The target is a YdhG-like domain-containing protein from Flavobacteriaceae.

Target sequence: MEHETITNPLYIDVALRRMIKKHLPHLQIRKDDSSGFEAAGTIPTQQGKQKVDGFYFASTVPKPNDCRLYFFPIYTDPSLFENLDPVLRKCLKGKSCFHIKKMDDSLKSSIEAMIDKGISLYKEKGLLTS

Starting nanobody, numbered sequentially along the chain: QVQLVESGGGLVQAGGSLRLSCAASGSIFGIYEMGWYRQAPGKERELVAAIDLLGNTKYADSVKGRFTISRDNAKNTVYLQMNSLKPEDTAVYYCNFWDLGGEPGSDTDDSYWGKGTPVTVSS

Here is the predicted structure of the unmutated complex.
Amino acid sequence: MEHETITNPLYIDVALRRMIKKHLPHLQIRKDDSSGFEAAGTIPTQQGKQKVDGFYFASTVPKPNDCRLYFFPIYTDPSLFENLDPVLRKCLKGKSCFHIKKMDDSLKSSIEAMIDKGISLYKEKGLLTS
Amino acid sequence: QVQLVESGGGLVQAGGSLRLSCAASGSIFGIYEMGWYRQAPGKERELVAAIDLLGNTKYADSVKGRFTISRDNAKNTVYLQMNSLKPEDTAVYYCNFWDLGGEPGSDTDDSYWGKGTPVTVSS
């Protein structure tokens, strides 16, 4: 009963946002409203040819049938995420978007570990304040 | 919803240049890669050029050195500079935006297409 599987995309979204917000103030929040959530690093830098106030990190977007987690560390460094939990990897669509239709405690832990690894990577790259 | 509007097509003589633009309108959420496809009469649609979120570009072999793709993220706009045009470049050119969950050239809800802009290169 404490081990519930979340299937409502809005509740999945709340959980994902909470996981990312654990890393404040090393991240900054660019958007946090009913349509979506977006977080970036806190050190001004360049992303491609554009100056940015922080390197993009992750977004969540609730959809009618799932919640989308866009996770930029896997886009920039896919080889560093080759050993993802198989259940989480099956959620991955395209280069960097996880379609989360249901989330039990095991998947939640796998997502948290992936996010923690992304944070460590951004710190190593000098993209986050320490 | 998102709508893509191409402009800049038309009739041009061989050796000439055109600059295509494609702007997204409406509320866009997500991170997009952008590209240009073309379809000549009787042929399948083919990728011409693509540009990713880090500025890396990809080109069809037939246009390398002549075409340049670029993007302006503030305007949600992608461009295709087409130089040294040849009659075989004659086609309808389509822009395509796909988010990081989509596939280039797909018709899924993670991807958007323009209606196309005709380009005719006369000899």

All structures and binding outcomes here come from computation, not measurement.

## Candidate 1

Gly101 in the binder's CDR3 only grazes target Tyr70, Lys93, Gly94 and Cys97. What does Gly101→Gln do?

Prediction: Binding is greatly impaired. The glutamine hydrogen-bonds to target Arg68 and His99, but binder Glu33 and Leu53 stop packing against target Tyr75. Making room for a side chain may shift the neighbouring loops.

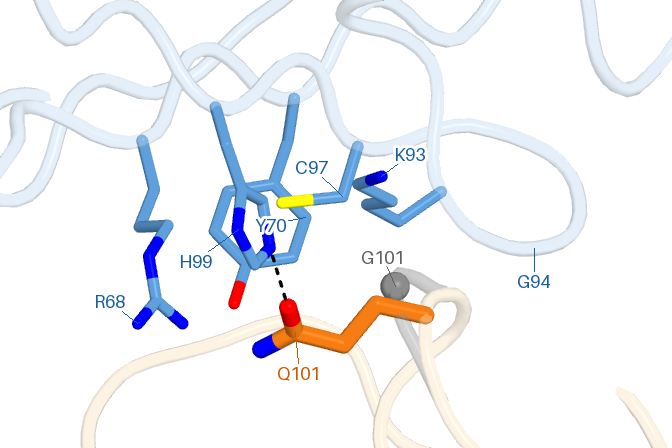
Gly101→Gln near target Arg68, Tyr70 and His99, with the old side chain gray, the new one orange and target residues blue. The close-ups each come from a single predicted structure, whose polar contacts are dashed; only those that persist from model to model count as bonds in the text.

## Candidate 2

The binder's Asp52, in CDR2, brushes target Tyr75. How does Asp52→Asn fare?

Prediction: Expected affinity is essentially unchanged, and the working design stays. Asparagine makes the same light contact, suggesting that the charge matters little.

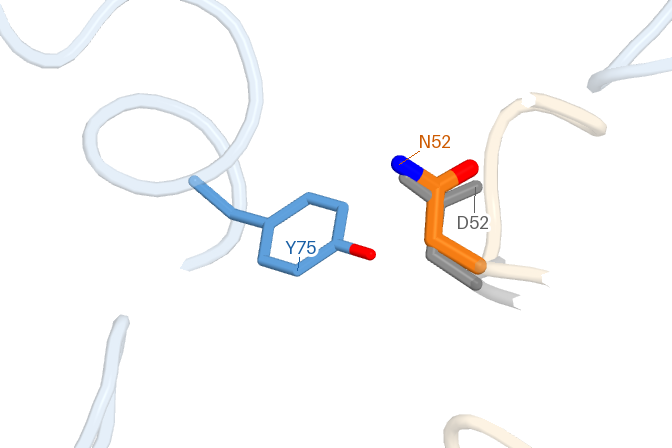
Asp52→Asn beside target Tyr75.

## Candidate 3

Binder Phe29, in CDR1, rests against target Lys31, Gly36 and Val61, while Asn56, in CDR2, has no stable contact. What comes of Phe29→His + Asn56→Ser?

Prediction: The pair comes out behind. His29 only skims target Val61, and Ser56 makes no lasting contact. The more polar ring may suit this patch less well, though either substitution could contribute.

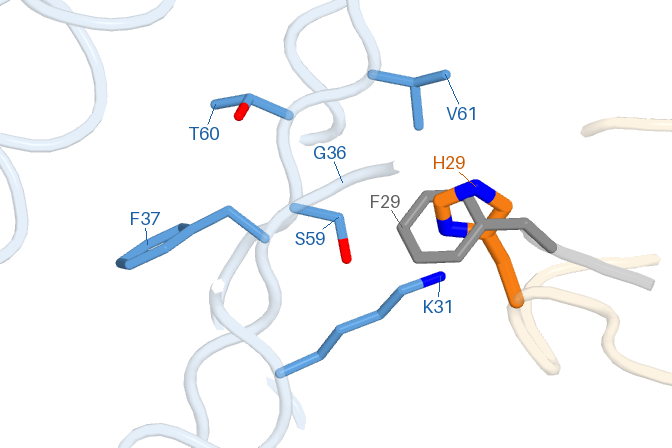
Phe29→His near target Lys31, Gly36 and Val61.

## Candidate 4

Binder Leu54, in CDR2, lies against target Phe72, Tyr75 and Thr76, and Gly102, in CDR3, grazes target Gly94. What about Leu54→Val + Gly102→Tyr?

Prediction: This candidate is much less likely to bind. Val54 keeps target Phe72 and picks up Phe55 and a backbone bond to Gly48, but loses Tyr75 and Thr76. Binder Leu53 also leaves Tyr75, and Tyr102 gains nothing. Valine may be too short, although its effect is not isolated.

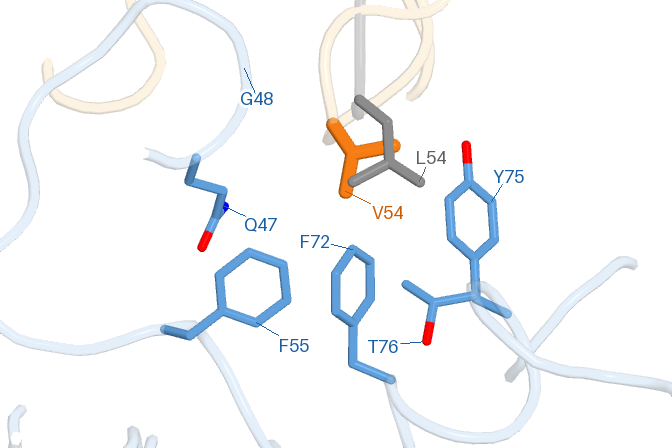
Leu54→Val among target Gly48, Phe55, Phe72, Tyr75 and Thr76.

## Candidate 5

With binder Phe29 on target Lys31, Gly36 and Val61, and binder Gly102 just reaching Gly94, does Phe29→Ile + Gly102→Tyr help or hurt?

Prediction: The pair is expected to reduce affinity. Both positions keep their contacts, yet binder Glu33 loses its hydrogen bond to target Tyr75 and its packing against Tyr75 and Lys95. That indirect loss may be the cost, but it cannot be pinned on either substitution.

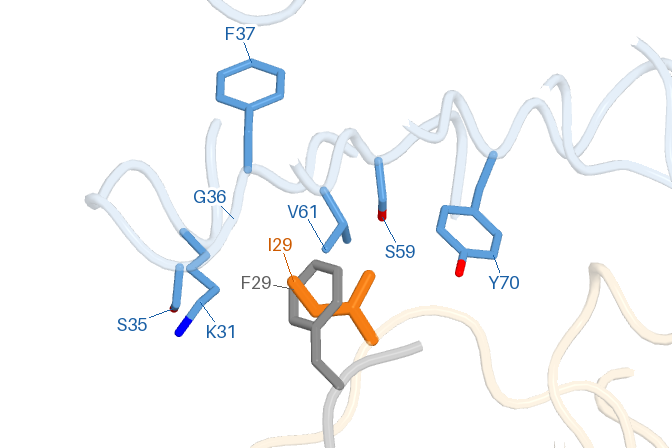
Phe29→Ile near target Lys31, Gly36 and Val61.

## Candidate 6

Binder Leu54 covers target Phe72, Tyr75 and Thr76. What happens with Leu54→Asn alone?

Prediction: Binding is sharply diminished, and the model finds no reliable placement for the nanobody. A polar amide is probably a poor replacement for leucine against two aromatic rings.

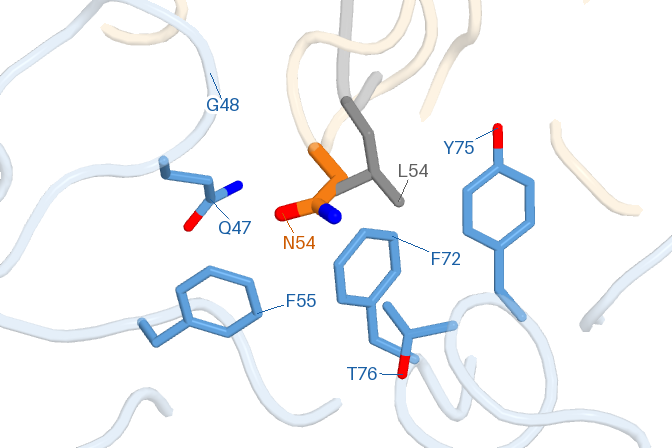
Leu54→Asn near target Phe72, Tyr75 and Thr76.

## Candidate 7

In the binder's CDR3, Leu100 nestles against target Tyr70, Phe72, Tyr75 and Ser96, with backbone hydrogen bonds to Lys95 and Ser96. Asp109 lightly touches target Arg68. Where does Leu100→Lys + Asp109→Pro land?

Prediction: It falls far behind. Lys100 hydrogen-bonds to target Tyr56 but loses Tyr75 and both backbone bonds, while Pro109 has no stable contact. A charge in this aromatic pocket is a plausible cause, though proline could also distort the loop.

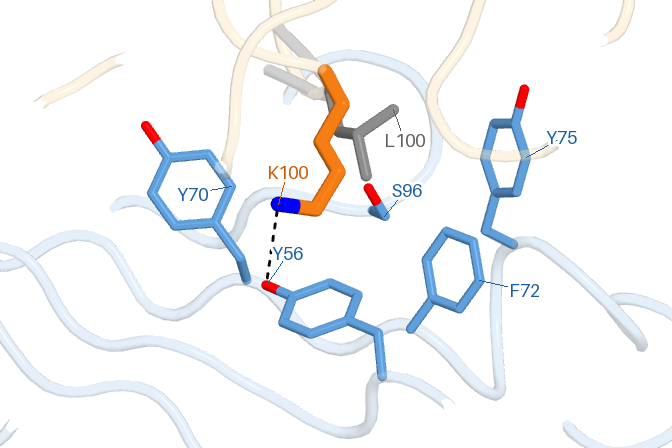
Leu100→Lys among target Tyr56, Tyr70, Phe72, Tyr75 and Ser96.

## Candidate 8

Binder Asp52 sits at the edge of target Tyr75. What is the effect of Asp52→Trp?

Prediction: Affinity is expected to drop steeply, and no dependable binding pose emerges. Since the similarly sized asparagine is tolerated, tryptophan's bulk is the likely problem.

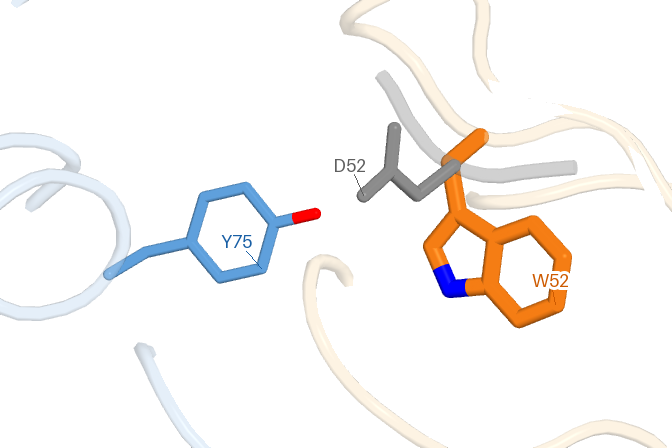
Asp52→Trp beside target Tyr75.

## Candidate 9

Binder Leu53, in CDR2, packs against target Phe72 and Tyr75, and its backbone hydrogen-bonds to Tyr75. How does the model judge Leu53→Pro?

Prediction: Binding becomes far less likely. Proline touches both rings, but the backbone bond disappears, as do binder Glu33's hydrogen bond and packing with Tyr75. Proline lacks a backbone NH and constrains the loop, either of which could explain this.

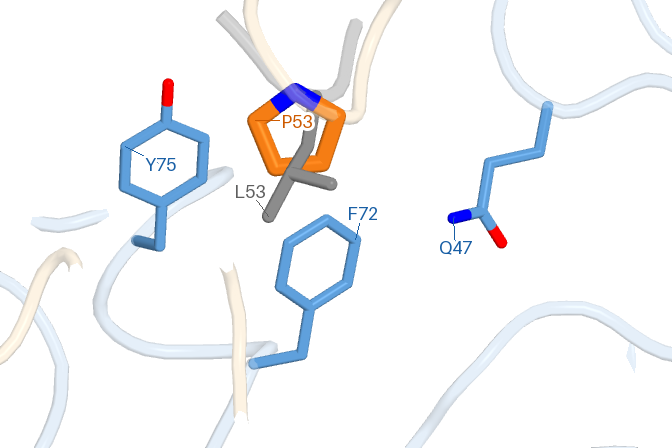
Leu53→Pro against target Phe72 and Tyr75.

## Candidate 10

Glu103, in the binder's CDR3, has no persistent contact with the target. What follows from Glu103→Leu?

Prediction: The substitution severely impairs binding, leaving no trustworthy pose. Direct contacts do not explain this; an effect on loop shape or overall charge is possible.

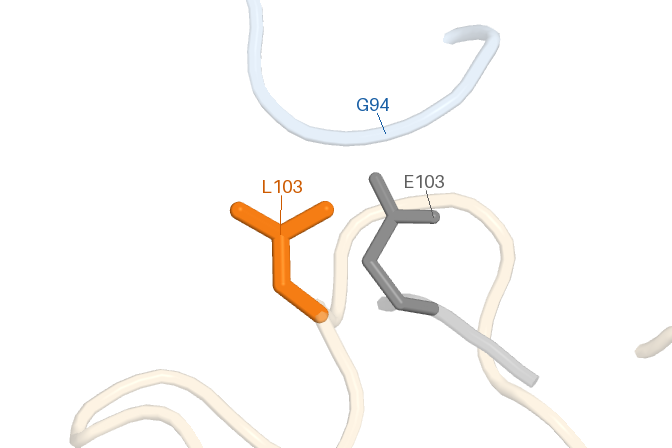
Glu103→Leu, shown with target Gly94.

## Candidate 11

Binder Phe29 leans on target Lys31, Gly36 and Val61, and Asp110, in CDR3, forms a salt bridge with target Arg68. What does Phe29→Gly + Asp110→Gly bring?

Prediction: Binding is diminished. Gly29 barely reaches target Val61 and the salt bridge is gone. Both losses probably count, but their shares are unknown.

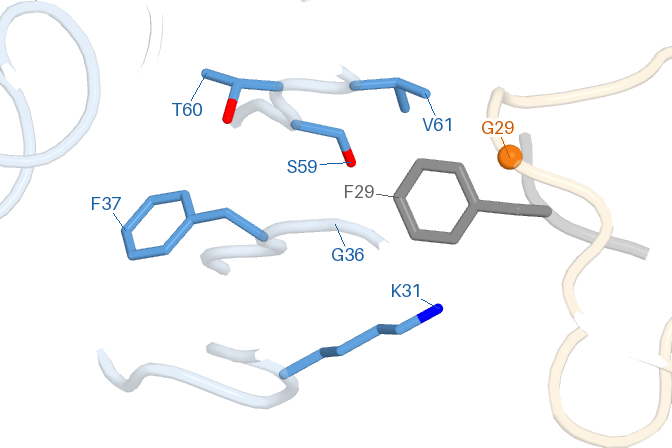
Phe29→Gly near target Lys31, Gly36 and Val61.

## Candidate 12

Binder Phe29 still faces target Lys31, Gly36 and Val61. How does Phe29→Leu compare?

Prediction: It comes out ahead and becomes the working design. Leu29 packs against target Lys31 and Glu38. The backbone of binder Gly30 now hydrogen-bonds to Glu38, while binder Ile31 gains target Tyr70 and binder Asn73 gains target Gln50. Leucine's shape seems to let CDR1 settle more closely.

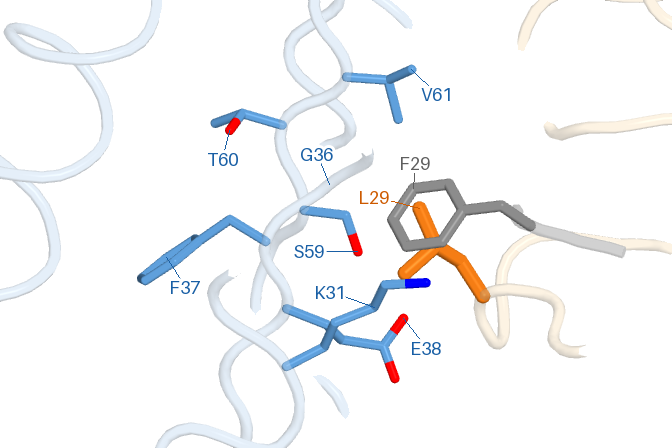
Phe29→Leu near target Lys31, Gly36, Glu38 and Val61.

## Candidate 13

In the working design, Leu100 contacts target Tyr70, Phe72, Tyr75, Lys95 and Ser96, while Gly102 has no steady partner. What does Leu100→Met + Gly102→Asp change?

Prediction: The pair is expected to enhance affinity, and both substitutions are carried forward. Met100 keeps leucine's contacts and adds target Tyr56. Asp102 has no stable contact, but binder Asp110 gains a salt bridge to target Lys63. Flexible, uncharged methionine may fill the pocket better, although the credit cannot be divided.

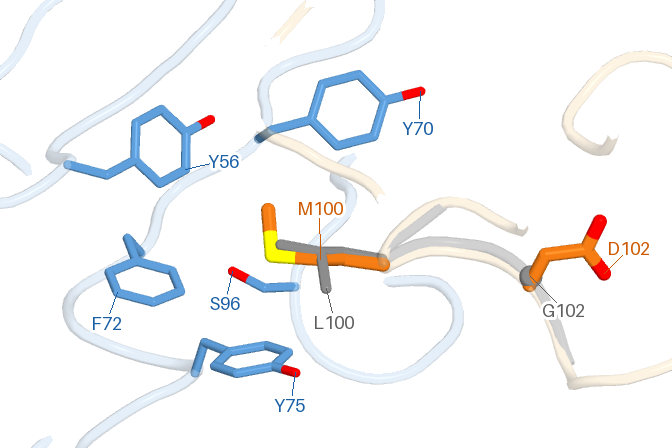
Leu100→Met + Gly102→Asp, shown with target Tyr56, Tyr70, Phe72, Tyr75 and Ser96.

## Candidate 14

Binder Asp52 still only brushes target Tyr75. What is the result of Asp52→Tyr?

Prediction: This candidate is less likely to bind than the working design. Tyrosine adds no contact, and binder Glu33 loses its packing against target Tyr75 and Lys95, plus its salt bridge to Lys95. The ring may crowd Glu33, consistent with tryptophan's poor showing.

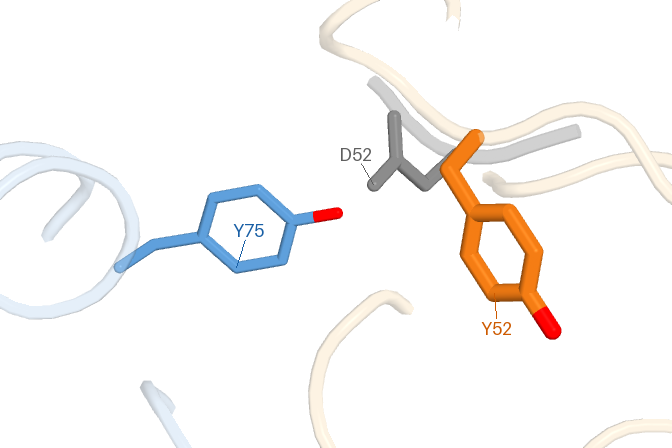
Asp52→Tyr beside target Tyr75.

## Candidate 15

Binder Gly30, in CDR1, hydrogen-bonds through its backbone to target Glu38. What does Gly30→Glu do?

Prediction: It comes out about level, so Gly30 stays. Glutamate keeps the backbone bond, forms a salt bridge with target Arg30, hydrogen-bonds to Gln47 and packs against Tyr56. Repulsion from nearby target Glu38 may cancel these gains.

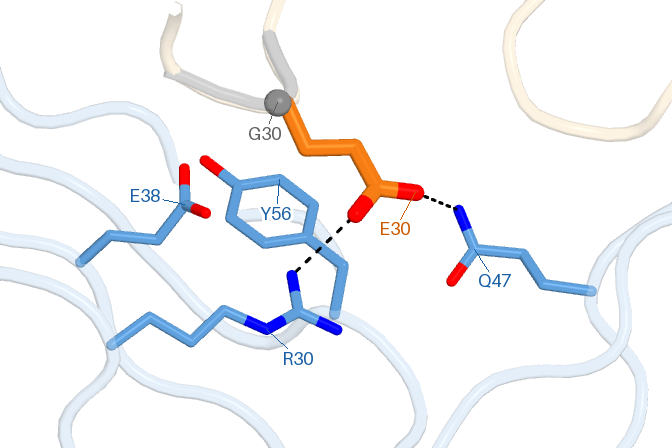
Gly30→Glu among target Arg30, Glu38, Gln47 and Tyr56.

## What the predictions favor

The best design is candidate 13, carrying Phe29→Leu + Leu100→Met + Gly102→Asp. It has a confidently modelled interface and is predicted to bind far better than the starting nanobody.

Final sequence: QVQLVESGGGLVQAGGSLRLSCAASGSILGIYEMGWYRQAPGKERELVAAIDLLGNTKYADSVKGRFTISRDNAKNTVYLQMNSLKPEDTAVYYCNFWDMGDEPGSDTDDSYWGKGTPVTVSS

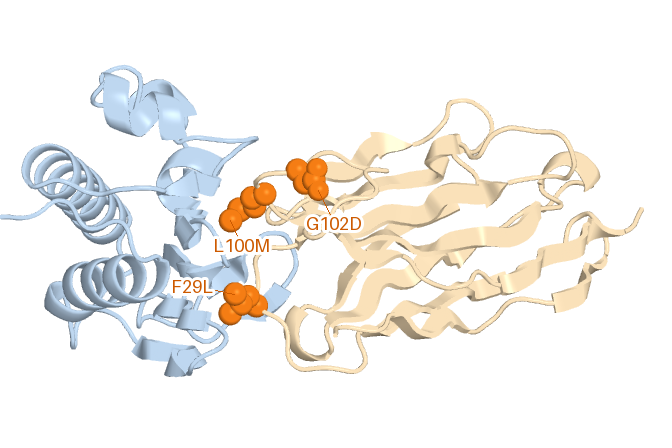
The final complex, with the target pale blue, the binder pale orange and side chains that differ from the start as orange spheres.

The predictions favor hydrophobic side chains against the target's Tyr56, Tyr70, Phe72 and Tyr75: binder Ile31, Leu53, Leu54 and Met100, with the backbone bonds at 53 and 100 intact. At binder position 29, leucine does best, lying against target Lys31 and Glu38.

Acidic binder residues supply the surrounding polar contacts. Glu33 engages target Tyr75 and Lys95, Asp99 hydrogen-bonds to target Tyr70, and Asp110 pairs with target Lys63 and Arg68. Binder position 52 appears to need a small residue, such as aspartate or asparagine.

The model disfavors large rings at binder position 52, proline at 53, asparagine at 54, glutamine at 101 and leucine at 103. Valine at 54, lysine at 100 and tyrosine at 102 are suspect, though tested only in pairs. Above all, avoid loosening the hold of binder Glu33 and Leu53 on target Tyr75, a loss that repeatedly accompanies weaker predicted binding.